A minibinder for carbon monoxide dehydrogenase from Nocardioidaceae

Target sequence: MRFQGERQVQAPATRVWAALHDRDVLREIITGCEDMRPLTGGVYAATLAARVGPMADSYRGTFSITDVRDGSDLRVRVEAKGRCGRLSVDLRVRLLDTPGHCSTTLRYDAEATVGGLVSRLGRAALTVAGGHFTGCFFRDLDRALRHEVSVGTPSLAV

Starting binder: NNLSEEERAKRRRKFKKAQIKRLFKKLIEKARKKGQKELKKQAEKFLKDVEKMSDKEVEKLYSEMVGLLAFMFTVLDN

In silico complex, binder last:
């Protein structure tokens, strides 16, 4: 299943790029991330939790970040497995800077596939989950970048 | 009254299937309330398949079904 779109965040592209390569920031903005550690060459091991009351599951896997064009284009590949199945994601991200506005448009394009029991809910499950995690990710990224701007860089916007 | 282990296992399997069916019905209602029409439709189809499964078949997939339900309620609640 393919997901694509654009989101605007209130930070320069250099700051967005740095945040997407900072594992402490990534750990905080990836929903449910409880354990994230580097391996080699831009590869990370991670554990993600899903919880509703007494019901819980966890997903273990890896993701890799590859710079396609320094400062603007990157690719993220995710492979994860939990009790209800497995997930594979191939994500491409492009940063489009808006000079003088201190803002960046993130253009994203992802291909996701699922196997195991989760596939029984088909594309509907992926659509709902994709919308949820995309929303959480960009909200938390924007919050993280706005905090950095407040502390480290004066606003130049009028 | 002392039940054999076999009888206790049968009761546990029956309870597990009943619980899974109940949770799928709750998922279907949540999907309806959230306007997720396709998810509702797919969850209804899956519930019909669960209803056709034996208690032993559901038990073999119980952990996987709990994981799926926990996940879907998580993403629908937020």
């Amino acid at each position: 299943m393919r997901f694509q779109g654009e989101r605007q965040v209130q930070a320069p592209a250099t700051r967005v790029w740095a945040a997407l390569h900072d594992r402490d920031v990534l750990r905080e903005i990836i929903t449910g991330c409880e354990d994230m550690r580097p391996l080699t060459g831009g590869v990370y091991a991670a554990t993600l939790a899903a919880r509703v009351g007494p019901m819980a599951d966890s997903y273990r896997g890896t993701f890799s970040i590859t710079d396609v064009r320094d400062g603007s284009d990157l690719r993220v590949r995710v492979e994860a497995k939990g009790r209800c199945g497995r997930l594979s994601v191939d994500l491409r991200v492009r940063l489009l800077d808006t000079p003088g506005h201190c803002s960046t448009t993130l253009r994203y394009d992802a291909e996701a596939t699922v196997g195991g029991l989760v596939s029984r809910l088909g594309r509907a499950a992926l659509t709902v989950a994709g919308g949820h995690f995309t929303g959480c990710f960009f909200r938390d990224l924007d919050r993280a970048l706005r905090h950095e701007v407040s502390v480290g860089t004066p606003s130049l916007a009028v | 009254n002392n039940l054999s282990e076999e009888e206790r296992a049968k009761r546990r399997r029956k309870f597990k299937k009943a619980q899974i069916k109940r949770l799928f019905k709750k998922l279907i209602e949540k999907a309806r309330k959230k306007g997720q029409k396709e998810l509702k439709k797919q969850a209804e189809k899956f519930l019909k398949d669960v209803e056709k499964m034996s208690d032993k078949e559901v038990e073999k997939l119980y952990s996987e079904m709990v994981g799926l339900l926990a996940f879907m309620f998580t993403v629908l609640d937020n």

All structures and binding outcomes here were predicted by a model, not measured in the lab.

Trial 1. E38A, Q42E and A70V together gave a large predicted gain and became the working design. In the binder's third helix, V70 kept alanine's contacts with target M55 and A56 and added A50 and D57. In the second helix, A38 still met target A124, while E42 retained L121, reached A125 and hydrogen-bonded to the backbone of G122. Better filling of the surface and the new bond may both have helped, but no change was tested alone.

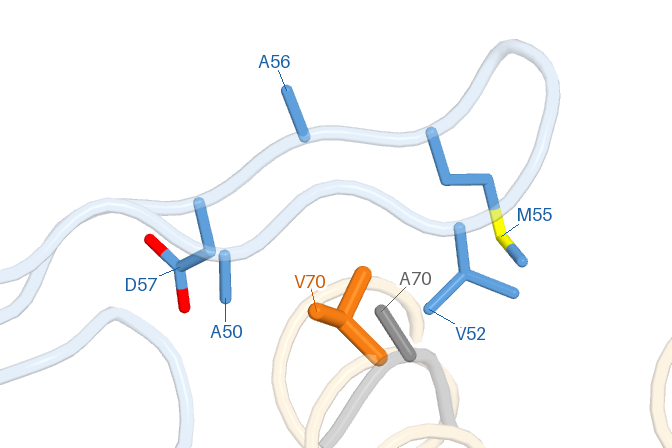
A70V beside target A50, V52, M55, A56 and D57, with the old side chain gray, the new one orange and target residues blue. Dashes in these pictures mark polar contacts in a single prediction; some don't hold up in repeat predictions, and the text doesn't count them.

Trial 2. With G67Y, F73W and V75W, the design ranked far lower. The model could not place it reliably, so no new contacts could be read. G67 had lain close to target D57, Y59, R83 and C84, F73 against V52 and M55, and V75 against A129, H132 and F133. Enlarging all three may have crowded the third helix off the target.

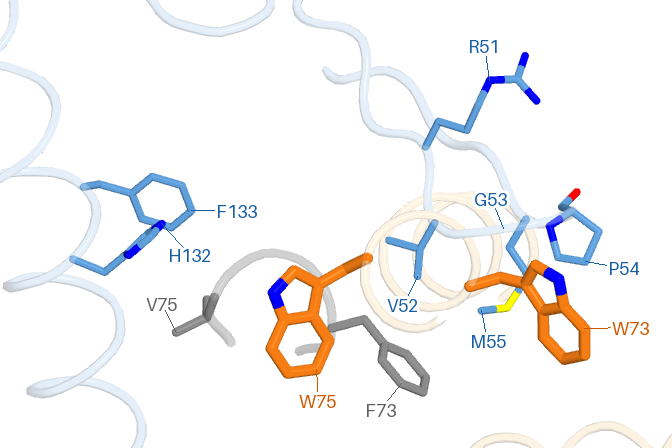
V75W and F73W, overlaid on the working design's pose, near target V52, M55, H132 and F133.

Trial 3. L68F made the binder less likely to bind, by the model. Leucine in the third helix had nestled among target L117, V118 and L121. Phenylalanine kept L121 and reached A125 but left the other two, and binder E42 and M72 both lost L121. The flat ring apparently suited this hydrophobic patch less well than a branched side chain.

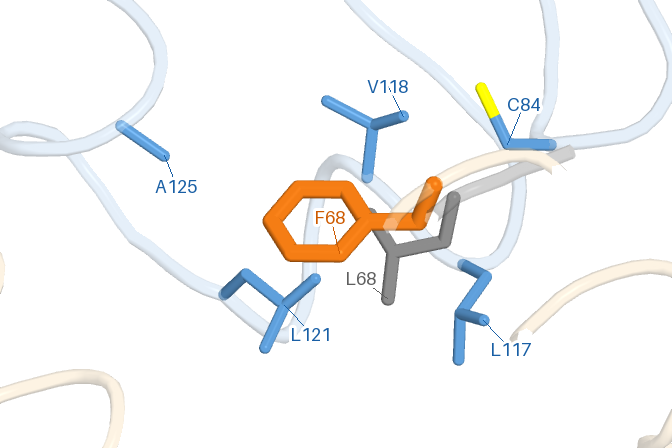
L68F among target C84, L117, V118, L121 and A125.

Trial 4. G67T produced a large predicted loss. The glycine had only grazed target D57, Y59, R83 and C84, yet the threonine variant had no dependable docking position. Glycine lacks a side chain, so it probably let the third helix approach more closely than threonine allowed.

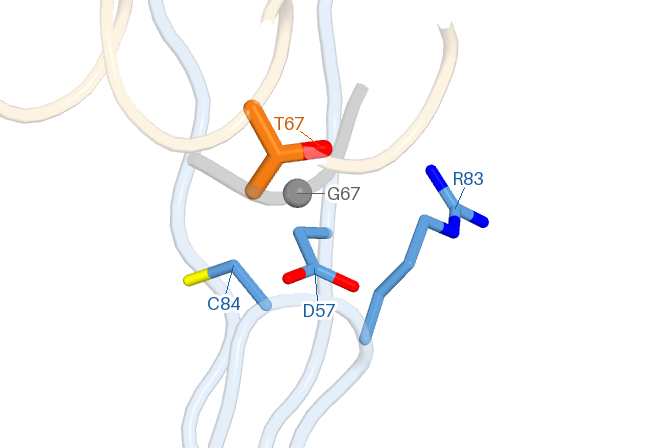
G67T near target D57, R83 and C84.

Trial 5. E64K left the ranking essentially unchanged and was not kept. Glutamate in the third helix had rested against target L117, whereas lysine only skimmed R83, C84 and L117. Reversing the charge had little effect even near an arginine, suggesting that charge here mattered little.

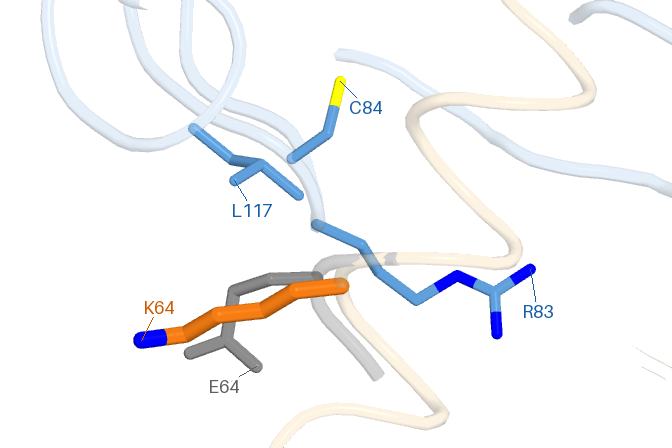
E64K near target R83, C84 and L117.

Trial 6. The A38I variant was far less likely to bind, by the model. Alanine had sat against target A124, and with isoleucine the binder's placement became uncertain. Two facing alanines let helices lie close together, an arrangement that a bulky branched side chain may have disrupted.

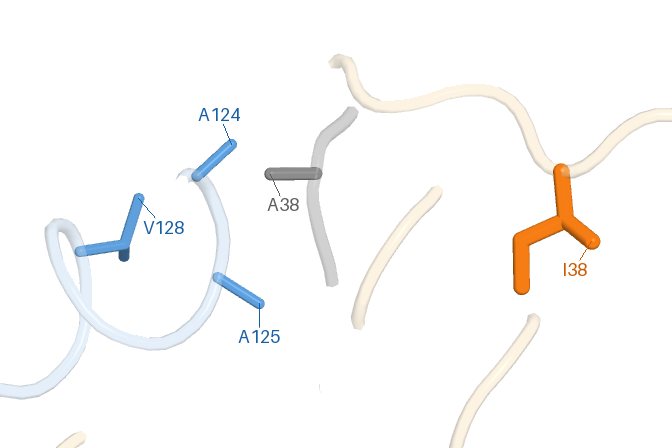
A38I, overlaid on the working design's pose, near target A124, A125 and V128.

Trial 7. L23Y, S63P and T74N ranked about level with the working design, which was retained. In the first helix, Y23 added target P54 to leucine's contact with M55. P63, like serine, only brushed target R83. T74 had been marginally in touch with target A50, V52 and H132, while N74 hydrogen-bonded to H132 through its backbone. Binder V66 and L69 also picked up target M55, but these additions brought no net benefit.

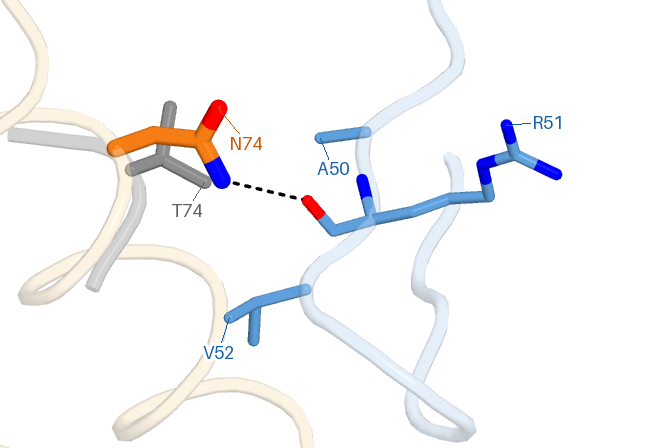
T74N near target A50, R51 and V52.

Trial 8. A large predicted loss followed F46W, G67A and L68F. In the second helix, F46 had covered target L117 and R120, but tryptophan met L121 instead. A67 made no lasting contact, and F68 held only L121, giving up L117 and V118. Retreat from target L117 was a plausible cause, although even alanine's methyl group at 67 may have contributed.

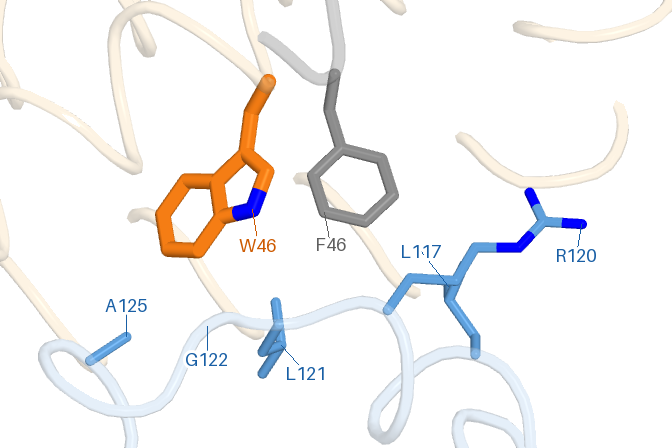
F46W near target L117, R120, L121, G122 and A125.

Trial 9. L23Y, S63P and T74S ranked higher and were carried forward. Y23 spread from target M55 onto V52 and P54, P63 remained at the fringe of R83, and the backbone of S74 hydrogen-bonded to H132. Binder V66 and L69 again gained target M55. The only difference from trial 7 was serine in place of asparagine at 74, so serine was preferred in this setting. Both formed the backbone bond, and the smaller residue may simply have fitted more easily.

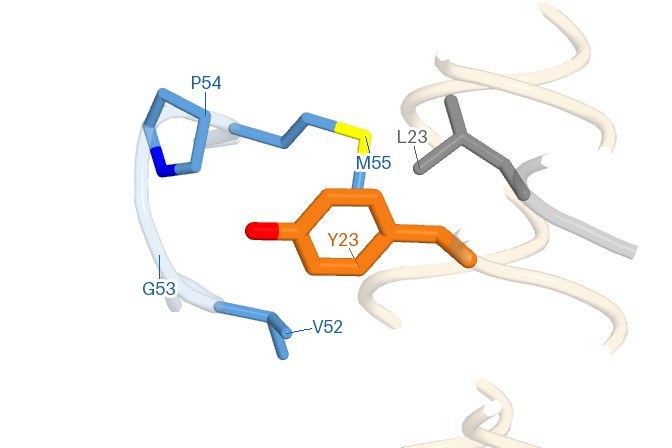
L23Y against target V52, G53, P54 and M55.

Trial 10. Q19I ranked far lower. In the first helix, glutamine had been just within reach of target P54, and isoleucine was similarly marginal at M55. This local shift explained little. Farther away, binder A38 lost target A124 and A125, and E42 lost its bond to G122, suggesting that the second helix had been displaced.

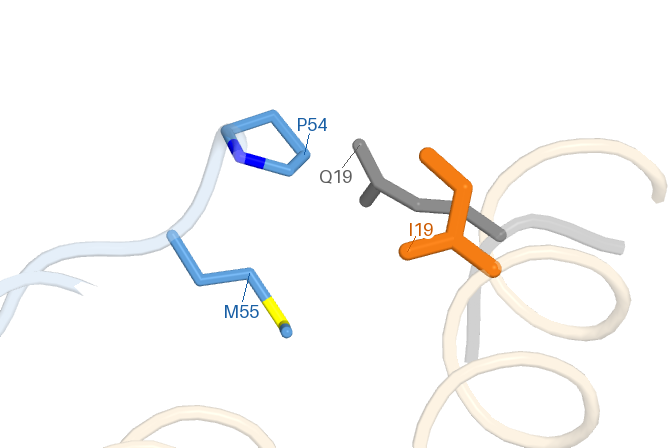
Q19I near target P54 and M55.

Trial 11. For A38L, the model predicted a large loss. Alanine had fitted against target A124 and A125, whereas leucine scarcely reached A124. Binder F71 also lost target L121, and the backbones of S74 and D77 lost their bonds to H132. As with isoleucine, extra bulk seemed to prevent a close approach, despite being hydrophobic.

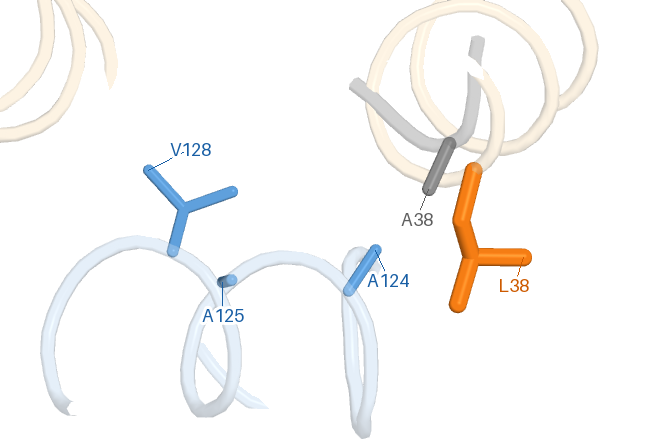
A38L near target A124, A125 and V128.

Trial 12. Y23L, E42Q and V70R left the binder much less likely to bind, by the model, and without a reliable bound structure. The first two restored starting residues, removing the ring that had covered target V52, P54 and M55 and the carboxylate at the position bonded to G122. The third put a positive charge where valine had met target A50, M55, A56 and D57. Their separate costs could not be determined.

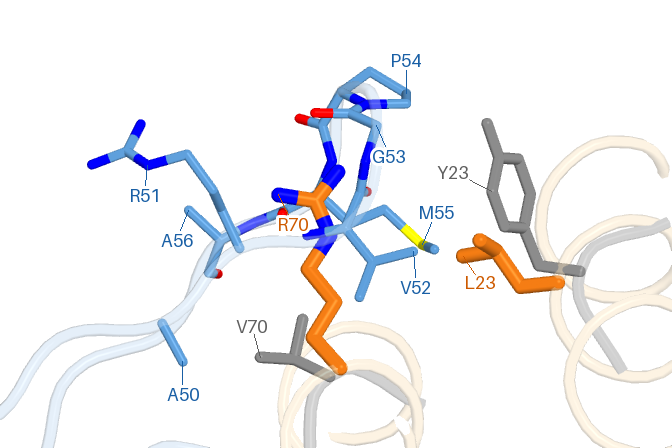
V70R and Y23L, overlaid on the working design's pose, beside the target stretch from A50 to A56.

Trial 13. Q19Y, L68F and V70I resulted in a predicted loss. Y19 settled against target M55, I70 added V52 to valine's contacts, and F68 this time kept L117, V118 and L121. However, binder Y23 lost target P54, F46 lost L117 and F71 lost L121. The larger residues may have gained ground at their neighbours' expense, and L68F had already ranked lower alone.

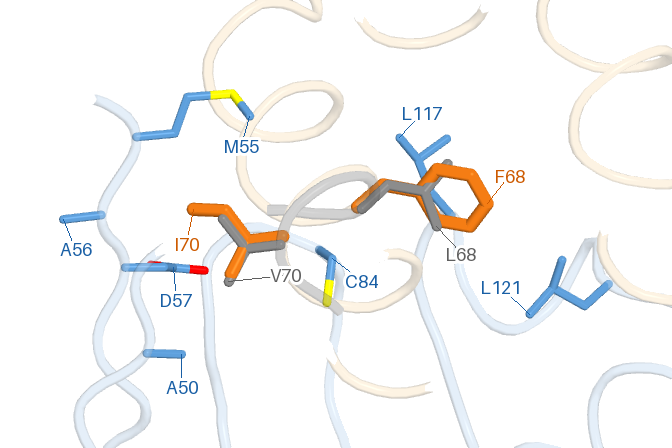
V70I and L68F near target A50, M55, A56, D57, C84, L117 and L121.

Trial 14. V70W made the binder more likely to bind, by the model, and entered the working design. Tryptophan kept target A50 but exchanged M55, A56 and D57 for R51 and Y59. Binder Y62 took up contact with target M55, Y23 reached G53 and P63 closed on R83, although F46 lost L117 and some other contacts lapsed. The broad indole ring probably suited the strand surface around Y59, which also argued against size alone as a problem for R70.

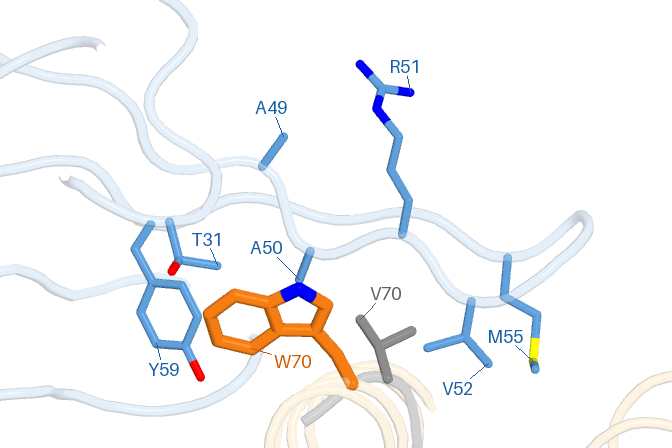
V70W near target T31, A49, A50, R51, V52, M55 and Y59.

Trial 15. Together, P63D, V66T and D77N ranked far lower, and the model found no convincing way to dock the variant. P63 had leaned on target R83, V66 had lain against M55 and A56, and D77, in the binder's tail, had bonded to H132 through its backbone. Making the two nonpolar contact residues polar may have been costly, but no change was isolated.

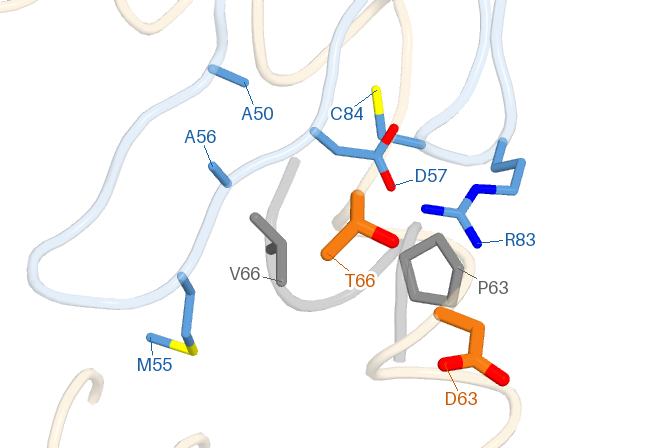
V66T and P63D, overlaid on the working design's pose, near target M55, A56, D57 and R83.

Trial 16. L68D caused a large predicted loss and left the binder's position unresolved. Leucine had filled the patch formed by target L117, V118 and L121. Aspartate likely fitted poorly because it is shorter and would have to bury a charge among hydrocarbon side chains.

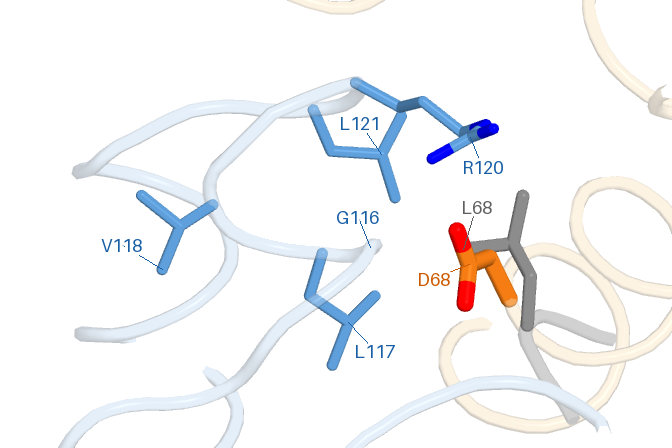
L68D near target G116, L117, V118, R120 and L121.

The best design came from trial 14 and carried L23Y, E38A, Q42E, S63P, A70W and T74S. It ranked far higher than the start, and its predicted interface was confident.

Final binder: NNLSEEERAKRRRKFKKAQIKRYFKKLIEKARKKGQKALKKEAEKFLKDVEKMSDKEVEKLYPEMVGLLWFMFSVLDN

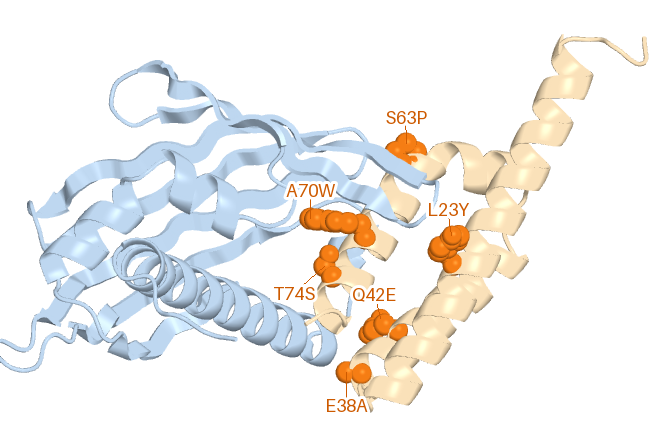
The final complex, with the target pale blue, the binder pale orange and side chains that differ from the start as orange spheres.

The predictions favored a largely hydrophobic interface carried by the binder's third helix. Leucine suited position 68 against target L117, V118 and L121, and tryptophan suited 70 against A50, R51 and Y59. Binder F71 and V75 covered the target helix around A129 and F133, while V66 lay against M55 and A56. Tyrosine at 23, over target V52 to M55, and glutamate at 42, bonded to the G122 backbone, were part of the gains but were never tested alone.

Small residues were favored where the chains came close: alanine at binder position 38, glycine at 67 and serine at 74, whose backbone bonded to target H132. The changes to avoid, by the model, were bulky branched residues at 38, larger residues at 67, phenylalanine or aspartate at 68, and isoleucine at 19.